User: What surface of the target does this binder cover? The target is a STAS domain-containing protein from Limnobacter, and the binder is a 64-residue minibinder.

Target: MITLDEKDNVLQAQVQAKVIDAKTAGLVRETLMEHVPRCRRFILDLQLCQLVDSGGLAGVVMLLKGMNANQCELVLCNLNKPVTSLFQLTRMDRLFKIEADVPAAQAYFKAQA

Starting binder: MSEVDELLEVFKDNLSDEEYKIIKRFFYYDGGPDEEDLKFILKLLFDEYKNDERFVKVWRKINQ

Predicted structure:
Amino acid sequence: MITLDEKDNVLQAQVQAKVIDAKTAGLVRETLMEHVPRCRRFILDLQLCQLVDSGGLAGVVMLLKGMNANQCELVLCNLNKPVTSLFQLTRMDRLFKIEADVPAAQAYFKAQA
Amino acid sequence: MSEVDELLEVFKDNLSDEEYKIIKRFFYYDGGPDEEDLKFILKLLFDEYKNDERFVKVWRKINQ
Repeated sequence: MITLDEKDNVLQAQVQAKVIDAKTAGLVRETLMEHVPRCRRFILDLQLCQLVDSGGLAGVVMLLKGMNANQCELVLCNLNKPVTSLFQLTRMDRLFKIEADVPAAQAYFKAQA
Repeated sequence: MSEVDELLEVFKDNLSDEEYKIIKRFFYYDGGPDEEDLKFILKLLFDEYKNDERFVKVWRKINQ
């Protein structure tokens, strides 16, 4: 369901689901929060995601809130056009740091160091 | 007619056909947002649509 790769103190997670619903978002949150506070920088790679439903969106917001509460940073990347449009239409682009791809997300964290 | 249906009329008038399809699918997929999710989503959209009287009407119903 979730593929993890840790490099340079950044934990990269690729979600292996076409639909992010409440259950999938909960699993992502549970999996990533297991690495807190050892890891404080996270990339959530949505390359395989085709759709996010309302429960999924709420769940990803819960993940962000958990990250912020623990002084962690979360970057999303590889959103396809429909998912990007959904985030813009629901104003989630104001809440999340979104980069085009994994290298851009990694560069974002490297620039802050 | 539900609050969701009223909101979709607002979106239909303000979005392109493709944007409307995306947000319509979001609101209807697997039963759509529950009441708490809807409140959260409307909070995020308020600044965008606060000048649309239909949106404000739904906003008031949900947040009373």

Expert: It covers a largely hydrophobic patch formed by the target's Leu57, Val61, Leu86, Leu89 and Met92, beside a more polar stretch at Asp53 and Ser54. The binder's second and third helices and the loop between them make most of the contacts. All structures and binding changes here are computed predictions, not experimental observations.

User: The first step mutates the binder with Leu15→Tyr, Arg25→Val, Leu44→Ile and Leu45→Ile. What happens?

Expert: The variant is a far poorer predicted binder, with no reliable placement. The original residues touch the target's Leu89, Leu51, Met92 and Thr90, respectively. Four contact positions change together, so none can be singled out.

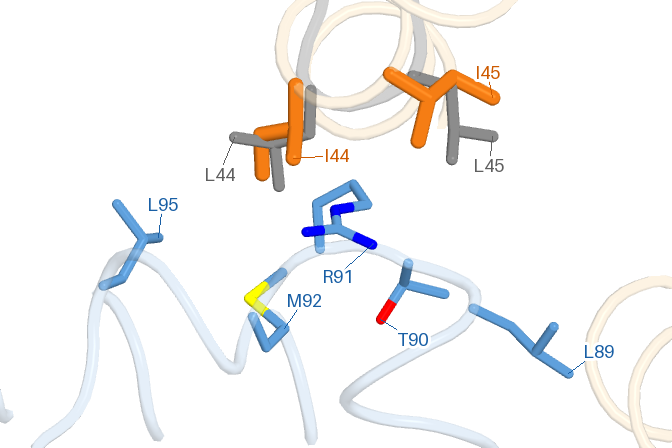
Leu44→Ile and Leu45→Ile, overlaid on the earlier pose near target Thr90 and Met92, with old side chains gray, new ones orange and target residues blue. Dashes in these pictures mark polar contacts in a single prediction; only those that persist from model to model count as bonds in the text.

User: What about Phe27→Leu with Tyr29→His?

Expert: This pair outperforms the start in silico and is carried forward. His29 keeps tyrosine's contacts with target Val19, Leu51 and Asp53 and adds a hydrogen bond to Asp53, plausibly because its ring offers a well-placed donor. Position 27 has no steady contact either way. Elsewhere, binder Phe26 gains a backbone hydrogen bond with target Ser54, and binder Asp30 no longer sits near the like-charged target Asp53.

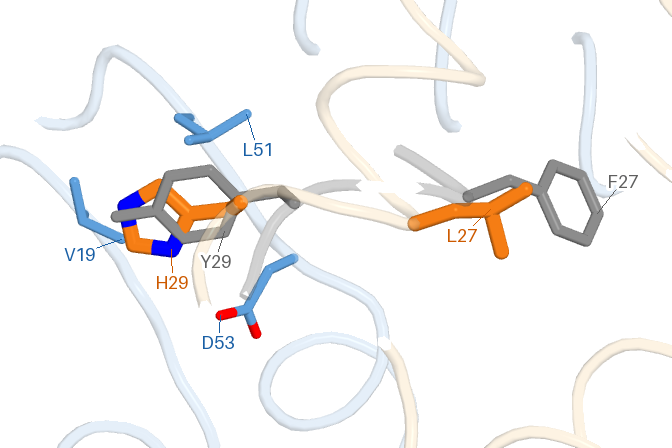
Tyr29→His and Phe27→Leu, with target Val19, Leu51 and Asp53.

User: And Glu19→Lys with Phe26→Val?

Expert: Together they are predicted to be harmful. Lys19 still touches target Leu89. Val26 keeps target Asp53 and Leu86 but loses Ser54, Leu57 and Thr90, along with the backbone hydrogen bond. That lost packing may matter, but so may the charge reversal.

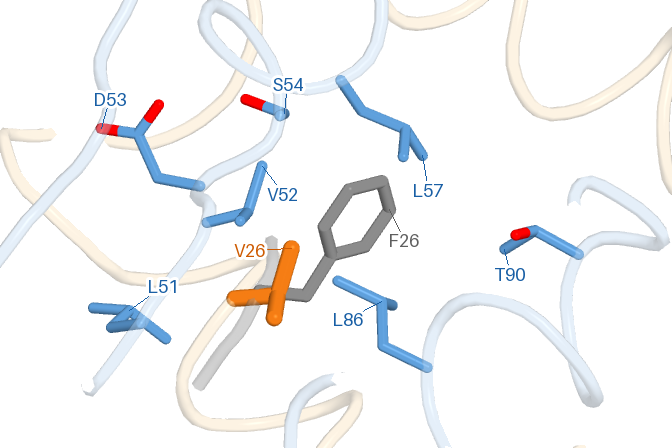
Phe26→Val, with target Asp53, Ser54, Leu57 and Leu86.

User: How does Glu48→Gln do alone?

Expert: The modelled interface improves, and the mutation stays. Glutamate forms a salt bridge with target Arg91, whereas glutamine lies against that arginine and hydrogen-bonds to the backbone of target Leu89. An amide can donate a hydrogen bond, which a carboxylate cannot, and that seems to be worth more here than the charge pair.

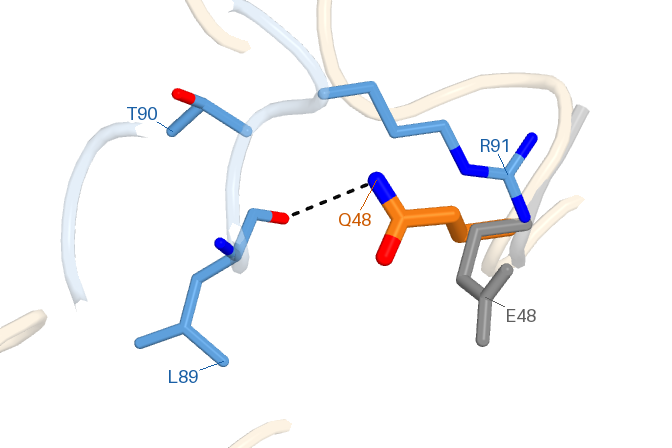
Glu48→Gln, with target Leu89, Thr90 and Arg91.

User: What comes of Arg25→Met and Phe26→Ile?

Expert: The result is expected to be a much weaker binder, and its position is uncertain. Arg25 only grazes target Leu51, while Phe26 reaches target Asp53, Ser54, Leu57 and Leu86. The ring has more contacts to lose, but neither mutation is isolated.

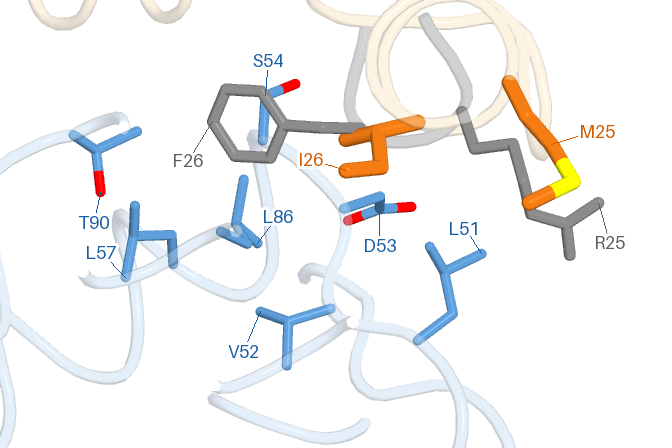
Phe26→Ile and Arg25→Met, overlaid on the earlier pose near target Leu51, Asp53 and Leu86.

User: And Ile22→Glu, Phe26→Tyr and Asp47→Glu?

Expert: They underperform badly in silico, leaving no trustworthy complex. Ile22 rests on target Leu86 and Leu89, where a charge is probably costly. Tyr26 also adds a hydroxyl to a ring that lies against target leucines. Asp47 hardly reaches target Arg91.

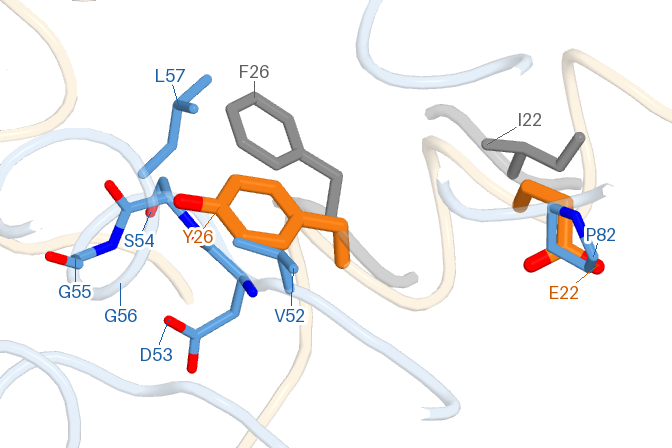
Phe26→Tyr and Ile22→Glu, overlaid on the earlier pose near target Ser54, Leu57 and Pro82.

User: How about Glu19→Met, Asp37→Gln and Leu45→Ser?

Expert: These are predicted to be very harmful, and the binder finds no clear seat. Glu19 contacts target Leu89, Asp37 brushes target Ser54 and Gly55, and Leu45 covers target Thr90. Small, polar serine may leave that threonine poorly covered.

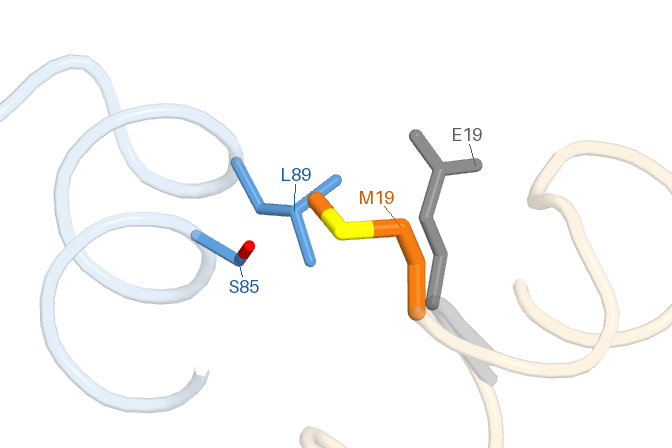
Glu19→Met, overlaid on the earlier pose near target Ser85 and Leu89.

User: What do Asn14→Arg, Ile23→Met and Asp37→Glu do?

Expert: They give a better predicted binder, now the best design so far. Ile23 only skims target Leu86 and Thr90, while Met23 settles against Leu89 and Thr90. Glu37 turns a marginal contact with target Gly55 into a steady one. Longer side chains may close small gaps at both places. Position 14 has no steady contact.

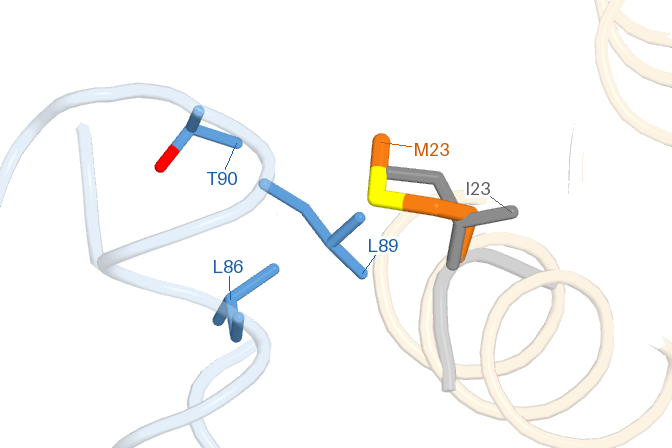
Ile23→Met, with target Leu86, Leu89 and Thr90.

User: Next come Lys21→Gln, Phe26→Val, Asp34→Ser and Ile41→Val. How do they fare?

Expert: The set is predicted to be helpful, and all four are kept. Val26 again holds only target Asp53 and Leu86, but binder Met23 now reaches that leucine too, and binder Ile22 shifts from target Leu89 toward Pro82. Val41 preserves the contact with target Ser54, and positions 21 and 34 make no steady contact. The phenylalanine is therefore dispensable in this setting, perhaps because its neighbors repack, though valine itself cannot be credited.

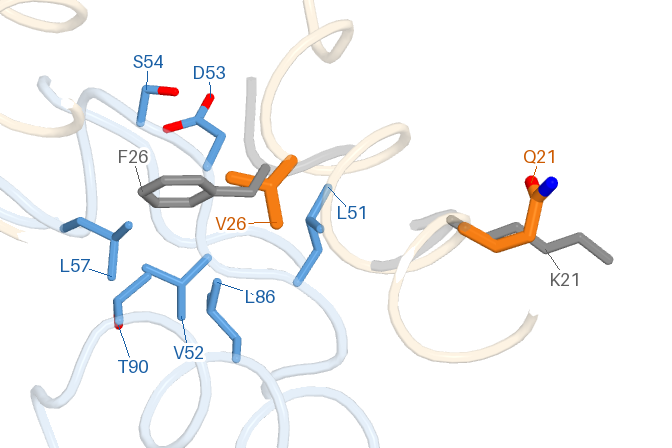
Phe26→Val and Lys21→Gln, with target Asp53, Leu57 and Leu86.

User: What about Val58→Ile?

Expert: It is predicted to be harmless but brings no gain, so it is not kept. This position in the binder's fourth helix has no steady target contact with either side chain.

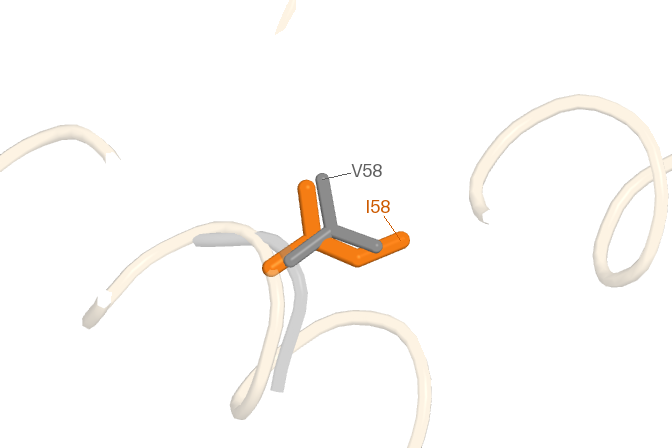
Val58→Ile, with no target residue close enough to draw.

User: And Asp17→Glu, Asp52→Asn and Gln64→Ala?

Expert: The modelled interface deteriorates sharply, with no dependable pose. None of the original residues steadily touches the target, so the contacts do not explain this.

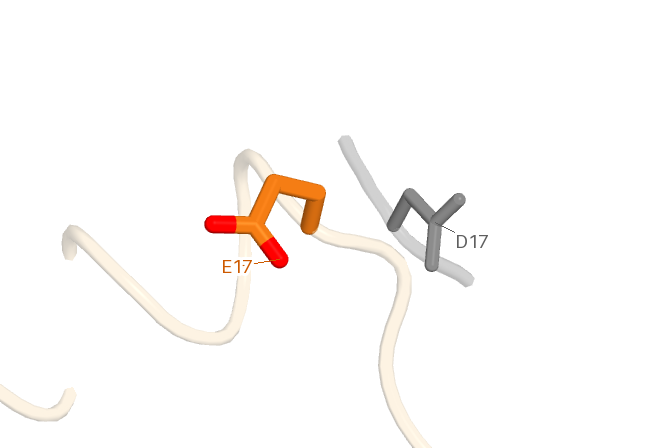
Asp17→Glu, overlaid on the earlier pose, with no target residue nearby.

User: How do Glu3→Tyr, Asp30→Asn and Lys57→Arg compare?

Expert: Predicted binding is about unchanged, and they are left behind. Asn30 removes a like-charge pairing with target Asp21, while binder Met23 loses touch with target Leu86. Positions 3 and 57 make no steady contact.

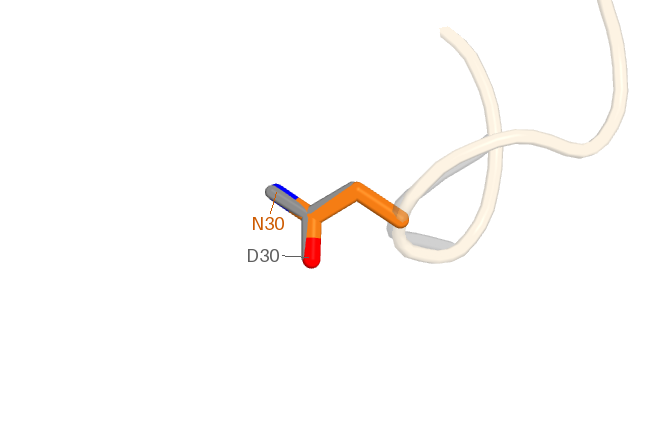
Asp30→Asn, with no target residue close enough to draw.

User: What follows from Leu15→Phe, Glu37→Asn, Leu44→Met and Leu45→Ala?

Expert: A far weaker binder is expected, with its docking unresolved. Leu15 scarcely meets target Leu89, but Glu37 contacts target Ser54 and Gly55, Leu44 target Met92, and Leu45 target Thr90. Disturbing three contacts along the third helix is a plausible cause.

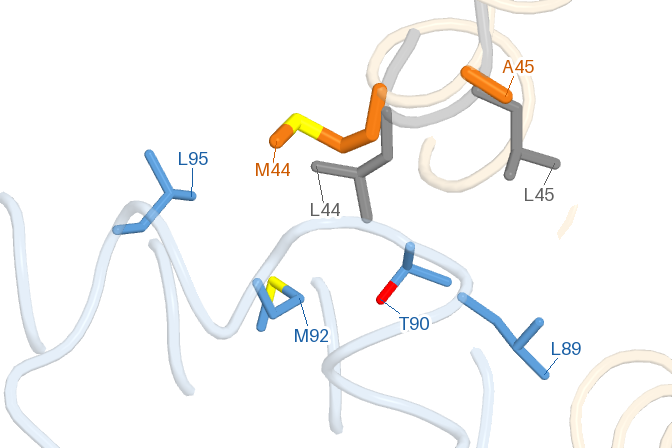
Leu44→Met and Leu45→Ala, overlaid on the earlier pose near target Thr90 and Met92.

User: And Val26→Trp, Phe40→Met, Val41→Gln and Leu44→Tyr?

Expert: This variant underperforms heavily in silico. Trp26 regains phenylalanine's former contacts, including the backbone hydrogen bond to target Ser54, and Tyr44 adds target Leu95. However, Met40 loses target Leu57, and polar Gln41 moves from target Ser54 onto that leucine. Replacing an aromatic partner with an amide there may be costly. Broader contact alone does not secure a better prediction.

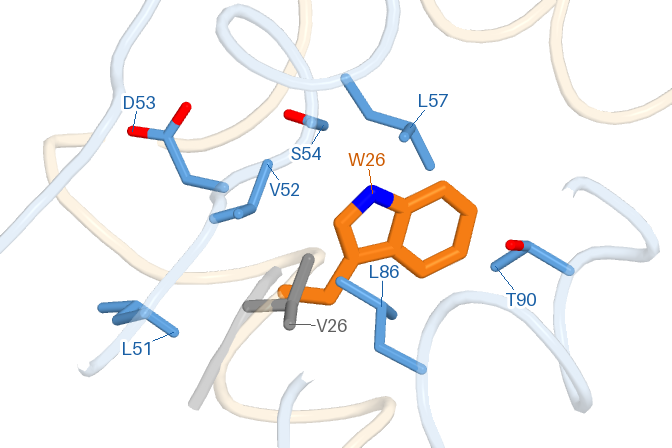
Val26→Trp, with target Asp53, Ser54, Leu57 and Leu86.

User: What happens with Ile22→Met and Leu27→Thr?

Expert: They make a much poorer predicted binder whose placement is doubtful. Ile22 sits against target Pro82 and Leu86, and flexible methionine may fit less snugly. Leu27 only brushes target Ser54, but threonine there could unsettle the binder's helix.

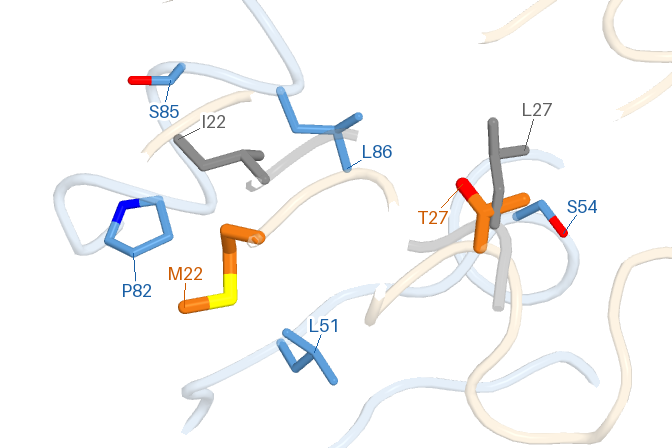
Ile22→Met and Leu27→Thr, with target Ser54, Pro82 and Leu86.

User: And Pro33→Ala by itself?

Expert: It is predicted to be severely harmful, and no convincing pose emerges. Pro33 has only a faint contact with target Ser54, which hardly explains the loss. Its rigid ring may instead shape the loop between the two binding helices.

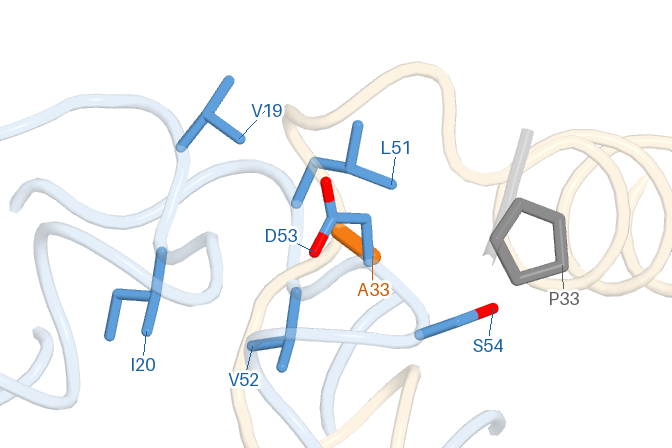
Pro33→Ala, overlaid on the earlier pose near target Asp53 and Ser54.

User: What about Asp17→Glu with Glu35→Arg?

Expert: The pair is roughly neutral in silico and is not adopted. Neither position steadily contacts the target, before or after. Since Glu17 is tolerated here, it is unlikely to be the sole cause of the earlier loss alongside Asn52 and Ala64.

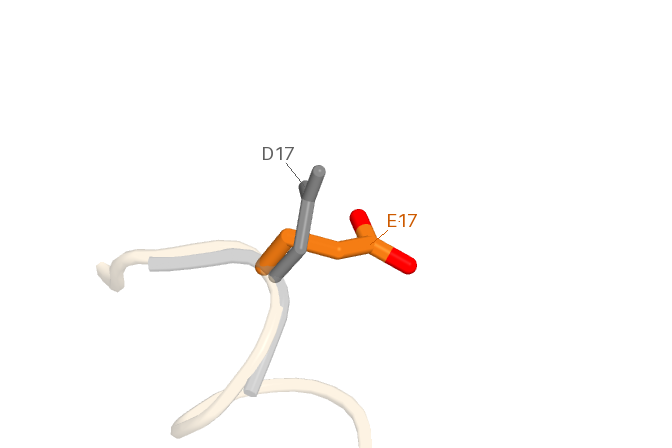
Asp17→Glu, with no target residue close enough to draw.

User: And Phe40→Tyr, Leu45→Ile and Gln48→Val?

Expert: The modelled interface deteriorates greatly, and the binding arrangement becomes uncertain. Phe40 lies on target Leu57, Ala58 and Val61, a nonpolar surface that may suit a hydroxyl poorly. Ile45 changes the shape facing target Thr90, and valine's side chain cannot supply Gln48's hydrogen bond to target Leu89. Any of these could contribute.

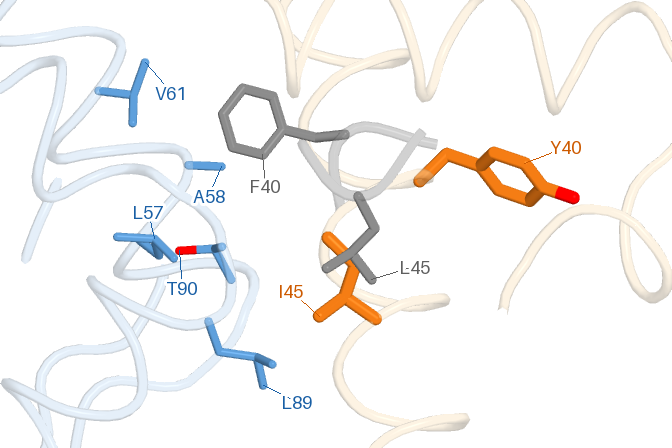
Phe40→Tyr and Leu45→Ile, with target Leu57, Val61 and Thr90.

User: Which design is best overall?

Expert: It is the one reached with Lys21→Gln, Phe26→Val, Asp34→Ser and Ile41→Val, which also carries Arg14, Met23, Leu27, His29, Glu37 and Gln48. It is a far better predicted binder than the start, with a confidently modelled interface.

Final binder: MSEVDELLEVFKDRLSDEEYQIMKRVLYHDGGPSEEELKFVLKLLFDQYKNDERFVKVWRKINQ

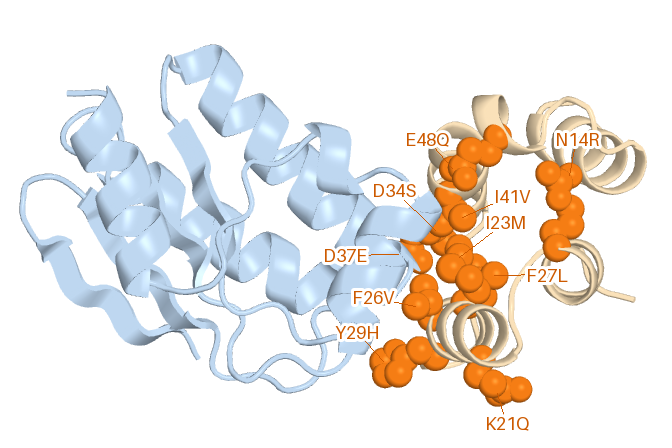
The final complex, with the target pale blue, the binder pale orange and side chains that differ from the start as orange spheres.

User: So what does this target want from a binder?

Expert: The predictions favor a hydrophobic center. Binder Ile22, Met23 and Val26 gather around target Leu86, while binder Phe40, Leu44 and Leu45 cover target Leu57, Val61, Met92 and Thr90. At the edges, they favor hydrogen-bonding side chains: Gln48 for the backbone of target Leu89 and, with less direct evidence, His29 for target Asp53. Binder Glu37 and Val41 cover target Ser54.

They disfavor replacing binder Pro33 with alanine. Every step that alters binder position 22, 40, 44 or 45 also fares much worse, although always alongside other mutations. The safer predicted course is to keep those residues, avoid charged or polar groups against the target's leucines, and not count on extra bulk at position 26.